Fitting a nanobody to the strands and loops of a galectin

A protein surface made of strands and short loops poses an awkward chemical problem. Greasy side chains lie next to charged ones, and backbone groups that are content in water need new partners once they are covered. A binder has to cover the first kind without stranding the others. The target here is such a surface on a galectin from Oryzias, a member of a family of sugar-binding proteins, and the binder is a 120-residue nanobody. Every structure and outcome below is computed from models of the two proteins together, and none is measured.

The target sequence: MAPSMAIQNMSFRLGQSMAIVGTIKPDAANFSVNIGNNDQNIALHLNPRFDAFGERDTIVCNSQQQGMWQQEVRPGGFCFFRGENFKIIIKLTSTGFVVTLPNGSKICFPNRFNSDKYSFFRFDGDVRIKSFEIY

The starting nanobody: DVQLVESGGGLVQPGGSLRLSCAASGDSVIFNIMGWYRQAPGKQRELVATISSRRRAAYADSVKGRFTISRDNAKNTVYLQMNSLRPEDTAVYYCNAYKWTLTLDDELYWGQGTLVTVSS

Computed backbone of the complex, before any changes:
Amino acid sequence: MAPSMAIQNMSFRLGQSMAIVGTIKPDAANFSVNIGNNDQNIALHLNPRFDAFGERDTIVCNSQQQGMWQQEVRPGGFCFFRGENFKIIIKLTSTGFVVTLPNGSKICFPNRFNSDKYSFFRFDGDVRIKSFEIY
Amino acid sequence: DVQLVESGGGLVQPGGSLRLSCAASGDSVIFNIMGWYRQAPGKQRELVATISSRRRAAYADSVKGRFTISRDNAKNTVYLQMNSLRPEDTAVYYCNAYKWTLTLDDELYWGQGTLVTVSS
């Protein structure tokens, strides 16, 4: 999956939130939001799958350490629609990432790296990013 | 300010049906997402169904095939048709409406809830 957008050297720190607004392509198979230290060390891989990797309408979350994927988590709550706009809010908390989904519901993923700051962000797959803000 | 008012709850026998309605008061606001949640005593609030402004619906697995969400954008109203009700569907049902923009001026509103009791 080729990246559609990558951002480096911008800080996402404990207590901050990241707001991401985008458009899902009409024929989307999946997309991902990635927060980490670099291309090989991803603390949060948030991957909504419409029809990809043997999964349908499923959110898959993982982390990647030194290029190796870790244990997948499937928190439920899939609420994405092909061809529509979406907004995701991700907050970095002391217990991990709290993700607010487009319908306002929340899912969680642990901060496996235990870092209080991340500076690498990448958006992959069948999505066009409209705005990105850390606050 | 926007207020959400639920109606249509009540007592029903297992296998029965109810239709919930939730009307948003306030002018000319089209919400990106409207939805229904429920909370049984001693349980966490859970998602039941959501519907986008383009009428694209998503459902919790426990209600698929039995519940249908719909919305009337002109009336700013969301509906939940609940068929084949079971005792485990007993809960207070809340509607919500969520408006978000590119500028972070998000608005999330919750209703006060309507009780649905499915008696055995």

Residues are numbered sequentially along each chain, with no antibody numbering scheme. At the start, the binder's CDR1 and CDR2 loops sit around target F81, E84 and N103. Its CDR3 reaches from the target loop at P102 across the strand carrying N85, F86 and K87, and on to V21 and Y135. Each variant is made from the best design so far and compared with it.

We begin with R54I in CDR2, where the binder's arginine rests against target E84. The mutation is predicted to leave the binder's hold looser than in the starting design. The model cannot place this variant with confidence, so there are no new contacts to read. A plausible reason is that a positive, flexible side chain suits an acidic neighbor, while isoleucine offers it only hydrocarbon. R54 stays.

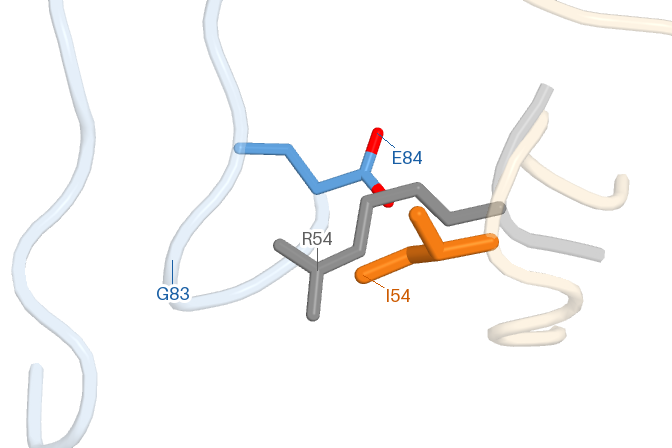
R54I is shown near target G83 and E84, with the old side chain in gray, the new one in orange and target residues in blue, as in all the close-ups. Here and below, any dashes link polar atoms that lie close in one sampled model; the discussion ignores those that don't recur across predictions.

D106R reverses a charge in CDR3, where the binder's aspartate touches target K87 and forms a salt bridge with it. In summary, the prediction is a setback. No reliable arrangement of the complex emerges, but putting a long, positive side chain beside a lysine probably creates repulsion. The mutation is dropped.

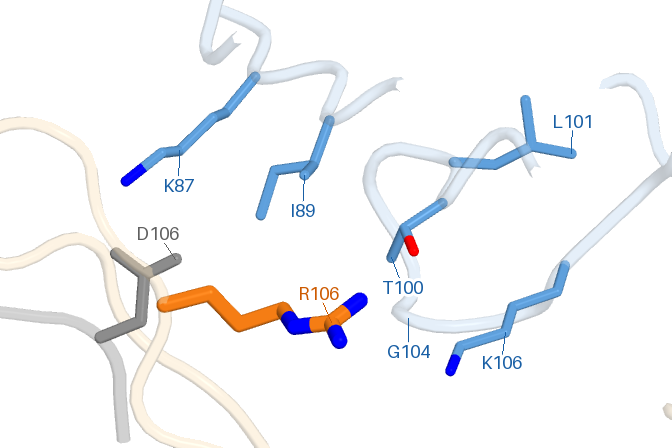
D106R is laid onto the earlier design's pose, among target K87, I89, T100, L101, G104 and K106.

R56N shortens a CDR2 arginine that lies against target F81 and hydrogen bonds to the backbone of target R82. Basically, it pushes predicted binding upward. The asparagine keeps the F81 contact and trades the backbone bond for one to target E84. A compact, neutral amide seems well sized to touch the ring and reach the carboxylate at once. R56N is carried forward.

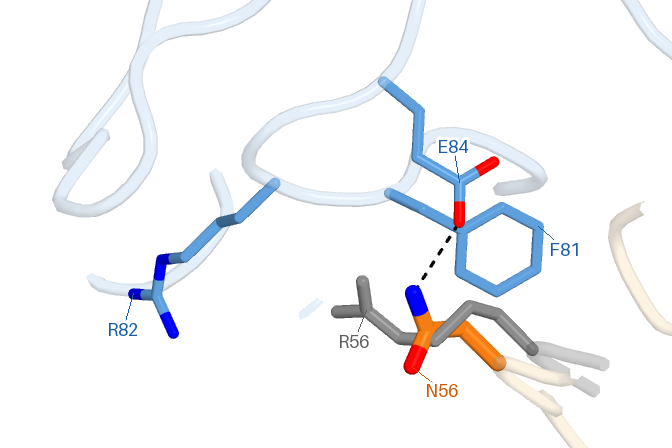
R56N is shown with target F81, R82 and E84.

L102I moves the branch point of a CDR3 side chain that contacts target V21. This variant keeps about the same predicted affinity. Isoleucine still meets V21 and also touches target S131, but the extra contact brings no clear benefit in this design. The two isomers appear to serve the small greasy patch about equally, and the leucine remains.

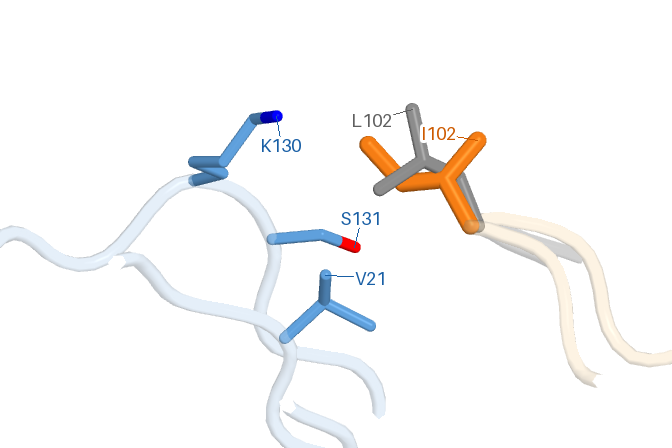
L102I is shown with target V21, K130 and S131.

W100M replaces the CDR3 tryptophan, which in the best design so far spreads over target V21, N85, F86 and K87. The modeled hold becomes much looser, and the variant has no dependable position on the target. Methionine is hydrophobic too, so greasiness alone is apparently not enough. A thin, flexible chain probably cannot cover the strand as a broad, rigid ring system does. W100 is kept.

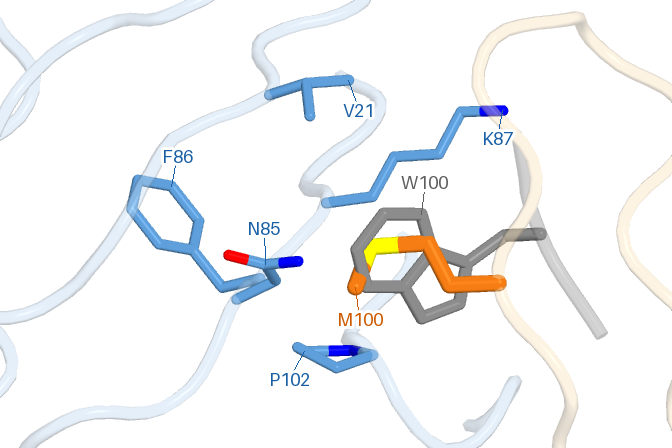
W100M is shown with target V21, N85, F86, K87 and P102.

S52I enlarges a CDR2 serine that touches target F81 and hydrogen bonds to target E84. The computed result is a large setback, with no trustworthy complex to inspect. Isoleucine might seem a natural neighbor for phenylalanine, but it cannot give E84 a hydrogen bond, and its branched bulk may crowd the spot. The serine stays.

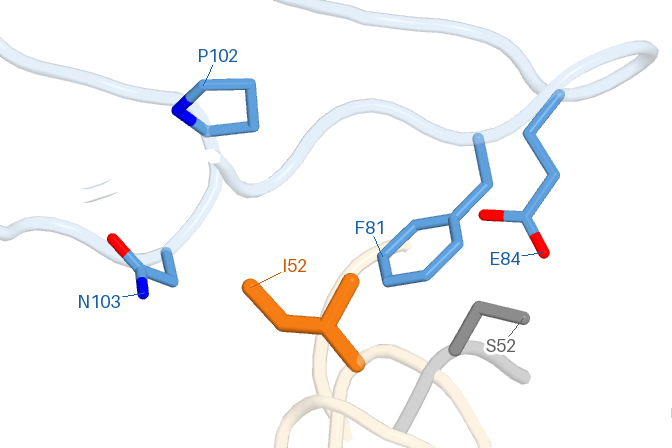
S52I is shown with target F81, E84, P102 and N103.

W100Y puts a smaller aromatic ring in place of the tryptophan covering target V21, N85, F86 and K87. It pushes predicted binding downward. Tyrosine still lies against F86 and K87 and makes a hydrogen bond to the N85 backbone, but it no longer reaches V21. The loss is milder than with methionine, which suggests that a ring helps and a larger ring helps more. Tryptophan keeps its place.

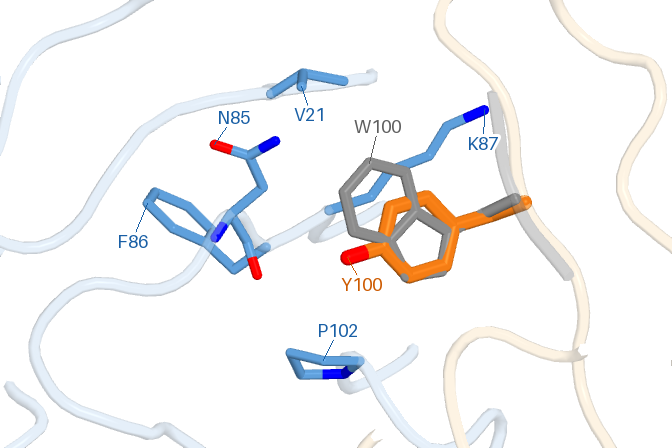
W100Y is shown with target V21, N85, F86, K87 and P102.

R54G removes the side chain of an arginine that still leans on target E84, while the residue now also hydrogen bonds to the backbone of target G83. The variant loses predicted affinity, and its placement is uncertain. Since both glycine and isoleucine fall short, the trouble is unlikely to be simply one of crowding. Arginine probably contributes through its charge and its ability to donate hydrogen bonds, and it is retained.

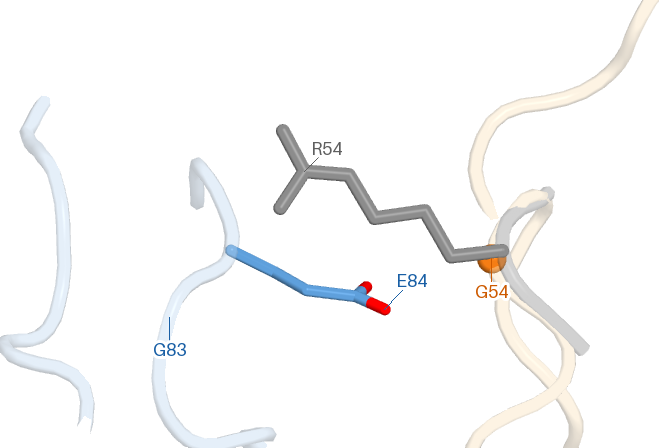
R54G is shown with target G83 and E84.

T101I changes a CDR3 threonine whose contact with the target is a hydrogen bond from its own backbone to K87. The expected hold is looser, and the model does not settle on a convincing complex. The contacts do not explain this, since isoleucine has the same backbone. Perhaps the threonine hydroxyl helps shape the loop, or is better suited to solvent. T101 remains.

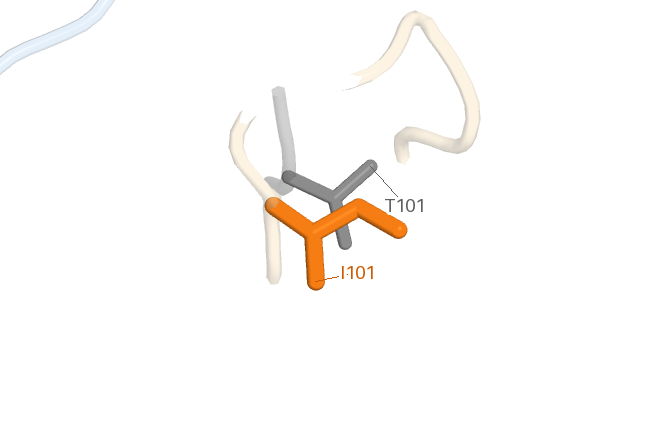
T101I is shown alone, as no target residue is close enough to be drawn.

S52G strips the side chain from the serine that contacts target F81 and bonds to target E84. In summary, this is a large predicted setback, and where the variant would sit is unclear. Glycine cannot crowd anything, yet like isoleucine it costs a great deal. Both remove the hydroxyl, making the bond to E84 the likeliest common cause, although glycine may also make the loop floppier. S52 is kept.

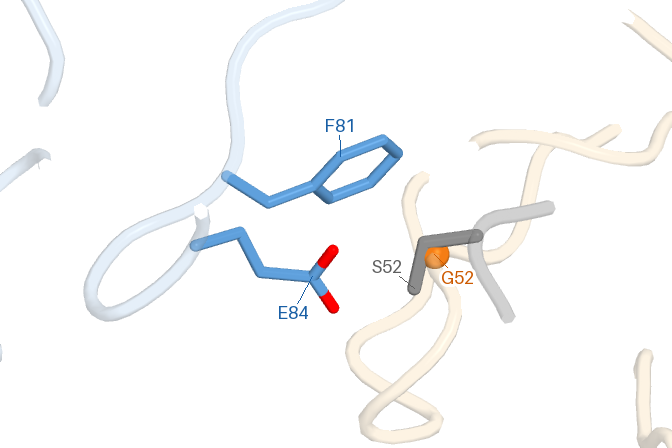
S52G is shown with target F81 and E84.

D106H replaces the aspartate that forms the salt bridge to target K87. Basically, predicted binding moves upward. Histidine gives up K87 and settles against target I89, and other CDR3 contacts shift. Binder L102 gains a contact with target K130 and a backbone hydrogen bond to target S131, binder L104 now touches target E133, and binder W100 loses target V21.

The salt bridge therefore looks dispensable. A mostly neutral ring can lie against I89 without bringing arginine's full positive charge near K87, and it may let the loop seat better on the neighboring strands. D106H joins R56N in the best design so far.

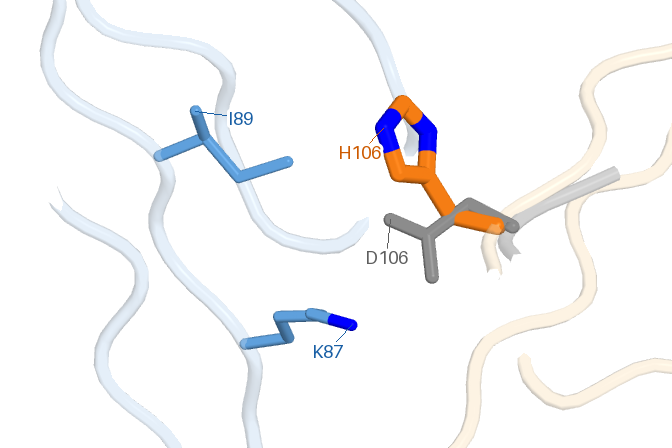
D106H is shown with target K87 and I89.

L102I returns in this new setting, where the binder's leucine touches target V21 and K130 and makes a backbone hydrogen bond to target S131. This time the variant gains predicted affinity. Isoleucine preserves all of those interactions and also fits against S131. It touched S131 in the earlier attempt too, so the difference may be that the loop, now tied to that strand by its backbone, can profit from the shape. A mutation's value can depend on its surroundings, and L102I is now carried forward.

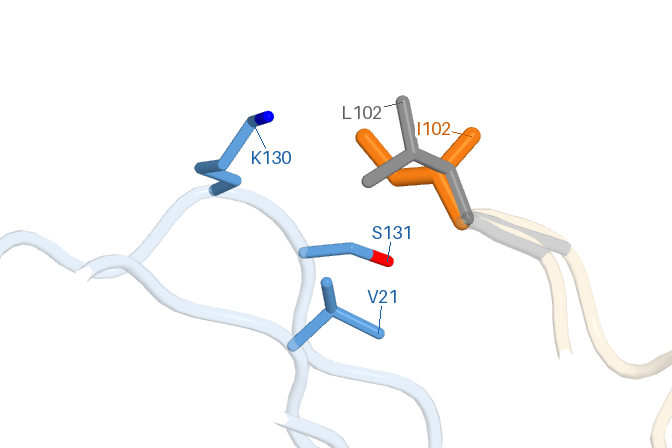
L102I, in the design carrying H106, is shown with target V21, K130 and S131.

N56D turns an amide into an acid at the CDR2 position that touches target F81 and hydrogen bonds to target E84. The predicted hold is far looser, and no credible binding arrangement is found. The shape hardly changes, so charge is the natural suspect. Aspartate lacks asparagine's hydrogen bond donor and would set one carboxylate beside another. N56 stays.

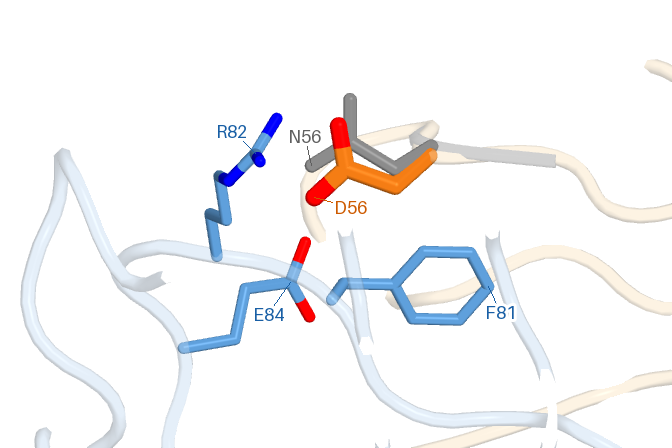
N56D is laid onto the earlier design's pose, with target F81, R82 and E84.

L104Y introduces a ring where the binder's CDR3 leucine lies against target E133 and Y135. The modeled outcome is a setback. The tyrosine keeps the Y135 contact but loses E133. Pairing aromatic rings is often attractive, but here the more compact leucine seems to fit better across both neighbors, so it is retained.

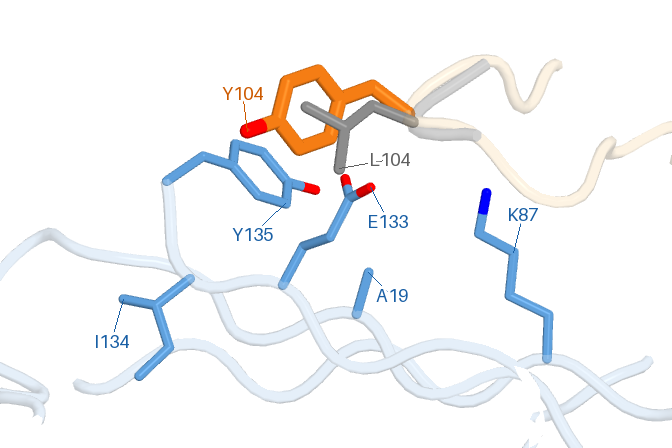
L104Y is shown with target A19, K87, E133, I134 and Y135.

W100Y is tried again, now that the binder's tryptophan contacts target N85, F86 and K87 without touching V21. It pushes predicted binding sharply downward, and this time the model cannot position the variant reliably. Losing V21 therefore cannot be the whole explanation for tyrosine's weakness. More likely, the full breadth of tryptophan over the strand helps hold CDR3 in place. W100 remains.

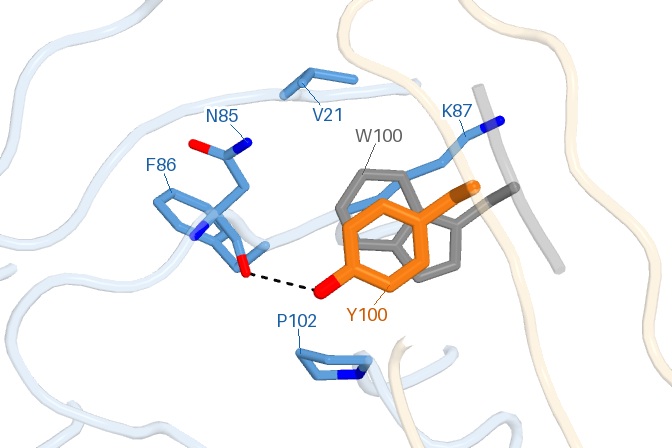
W100Y, in the design carrying H106 and I102, is shown with target V21, N85, F86, K87 and P102.

I33S makes a CDR1 side chain smaller and polar at a spot where isoleucine now touches only target N103. The variant gains a great deal of predicted affinity. Serine keeps the N103 contact, and binder T50 gains a hydrogen bond to the same asparagine. A bulky hydrocarbon is a poor partner for an amide, and removing it plausibly lets N103 reach the threonine. If so, much of the benefit comes through a neighbor of the mutated residue. I33S is kept.

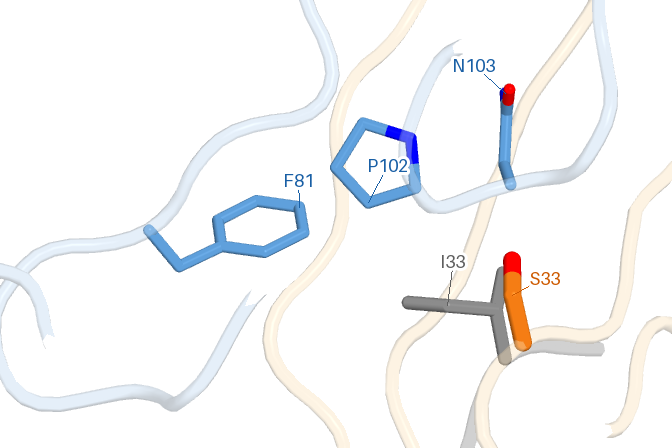
I33S is shown with target F81, P102 and N103.

The best design overall combines I33S, R56N, L102I and D106H. It is predicted to bind far better than the starting nanobody, and its modeled interface is a confident one.

The final sequence: DVQLVESGGGLVQPGGSLRLSCAASGDSVIFNSMGWYRQAPGKQRELVATISSRRNAAYADSVKGRFTISRDNAKNTVYLQMNSLRPEDTAVYYCNAYKWTITLDHELYWGQGTLVTVSS

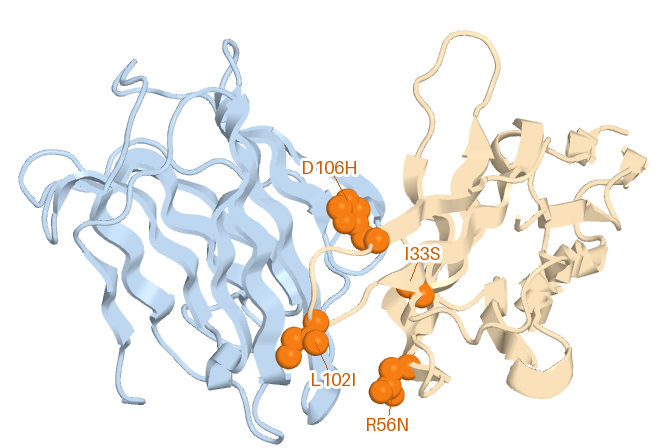
The whole final complex is shown with the target in pale blue, the binder in pale orange and the side chains that differ from the start as orange spheres.

The predictions favor a binder that meets the target's loops with polar groups. Around target F81, G83 and E84, that means hydrogen bond donors: a small serine at binder position 52, arginine at 54 and a neutral asparagine at 56. Isoleucine or glycine at 52 or 54 is best avoided, as is an acid at 56. Target N103 is best served by a small, polar residue at binder position 33, with T50 close enough to bond to it.

Along the target's strands, the predictions favor shape and backbone contact. Binder position 100 calls for tryptophan over target N85, F86 and K87, with neither methionine nor tyrosine an adequate substitute. The backbone of binder T101, T103 and D105 hydrogen bonds to target K87, and threonine is preferred to isoleucine at 101. Binder position 106 does best with histidine against target I89, and arginine there is to be avoided. With that histidine in place, the models prefer isoleucine at binder position 102 against target V21 and S131, and leucine over tyrosine at 104 against target E133 and Y135.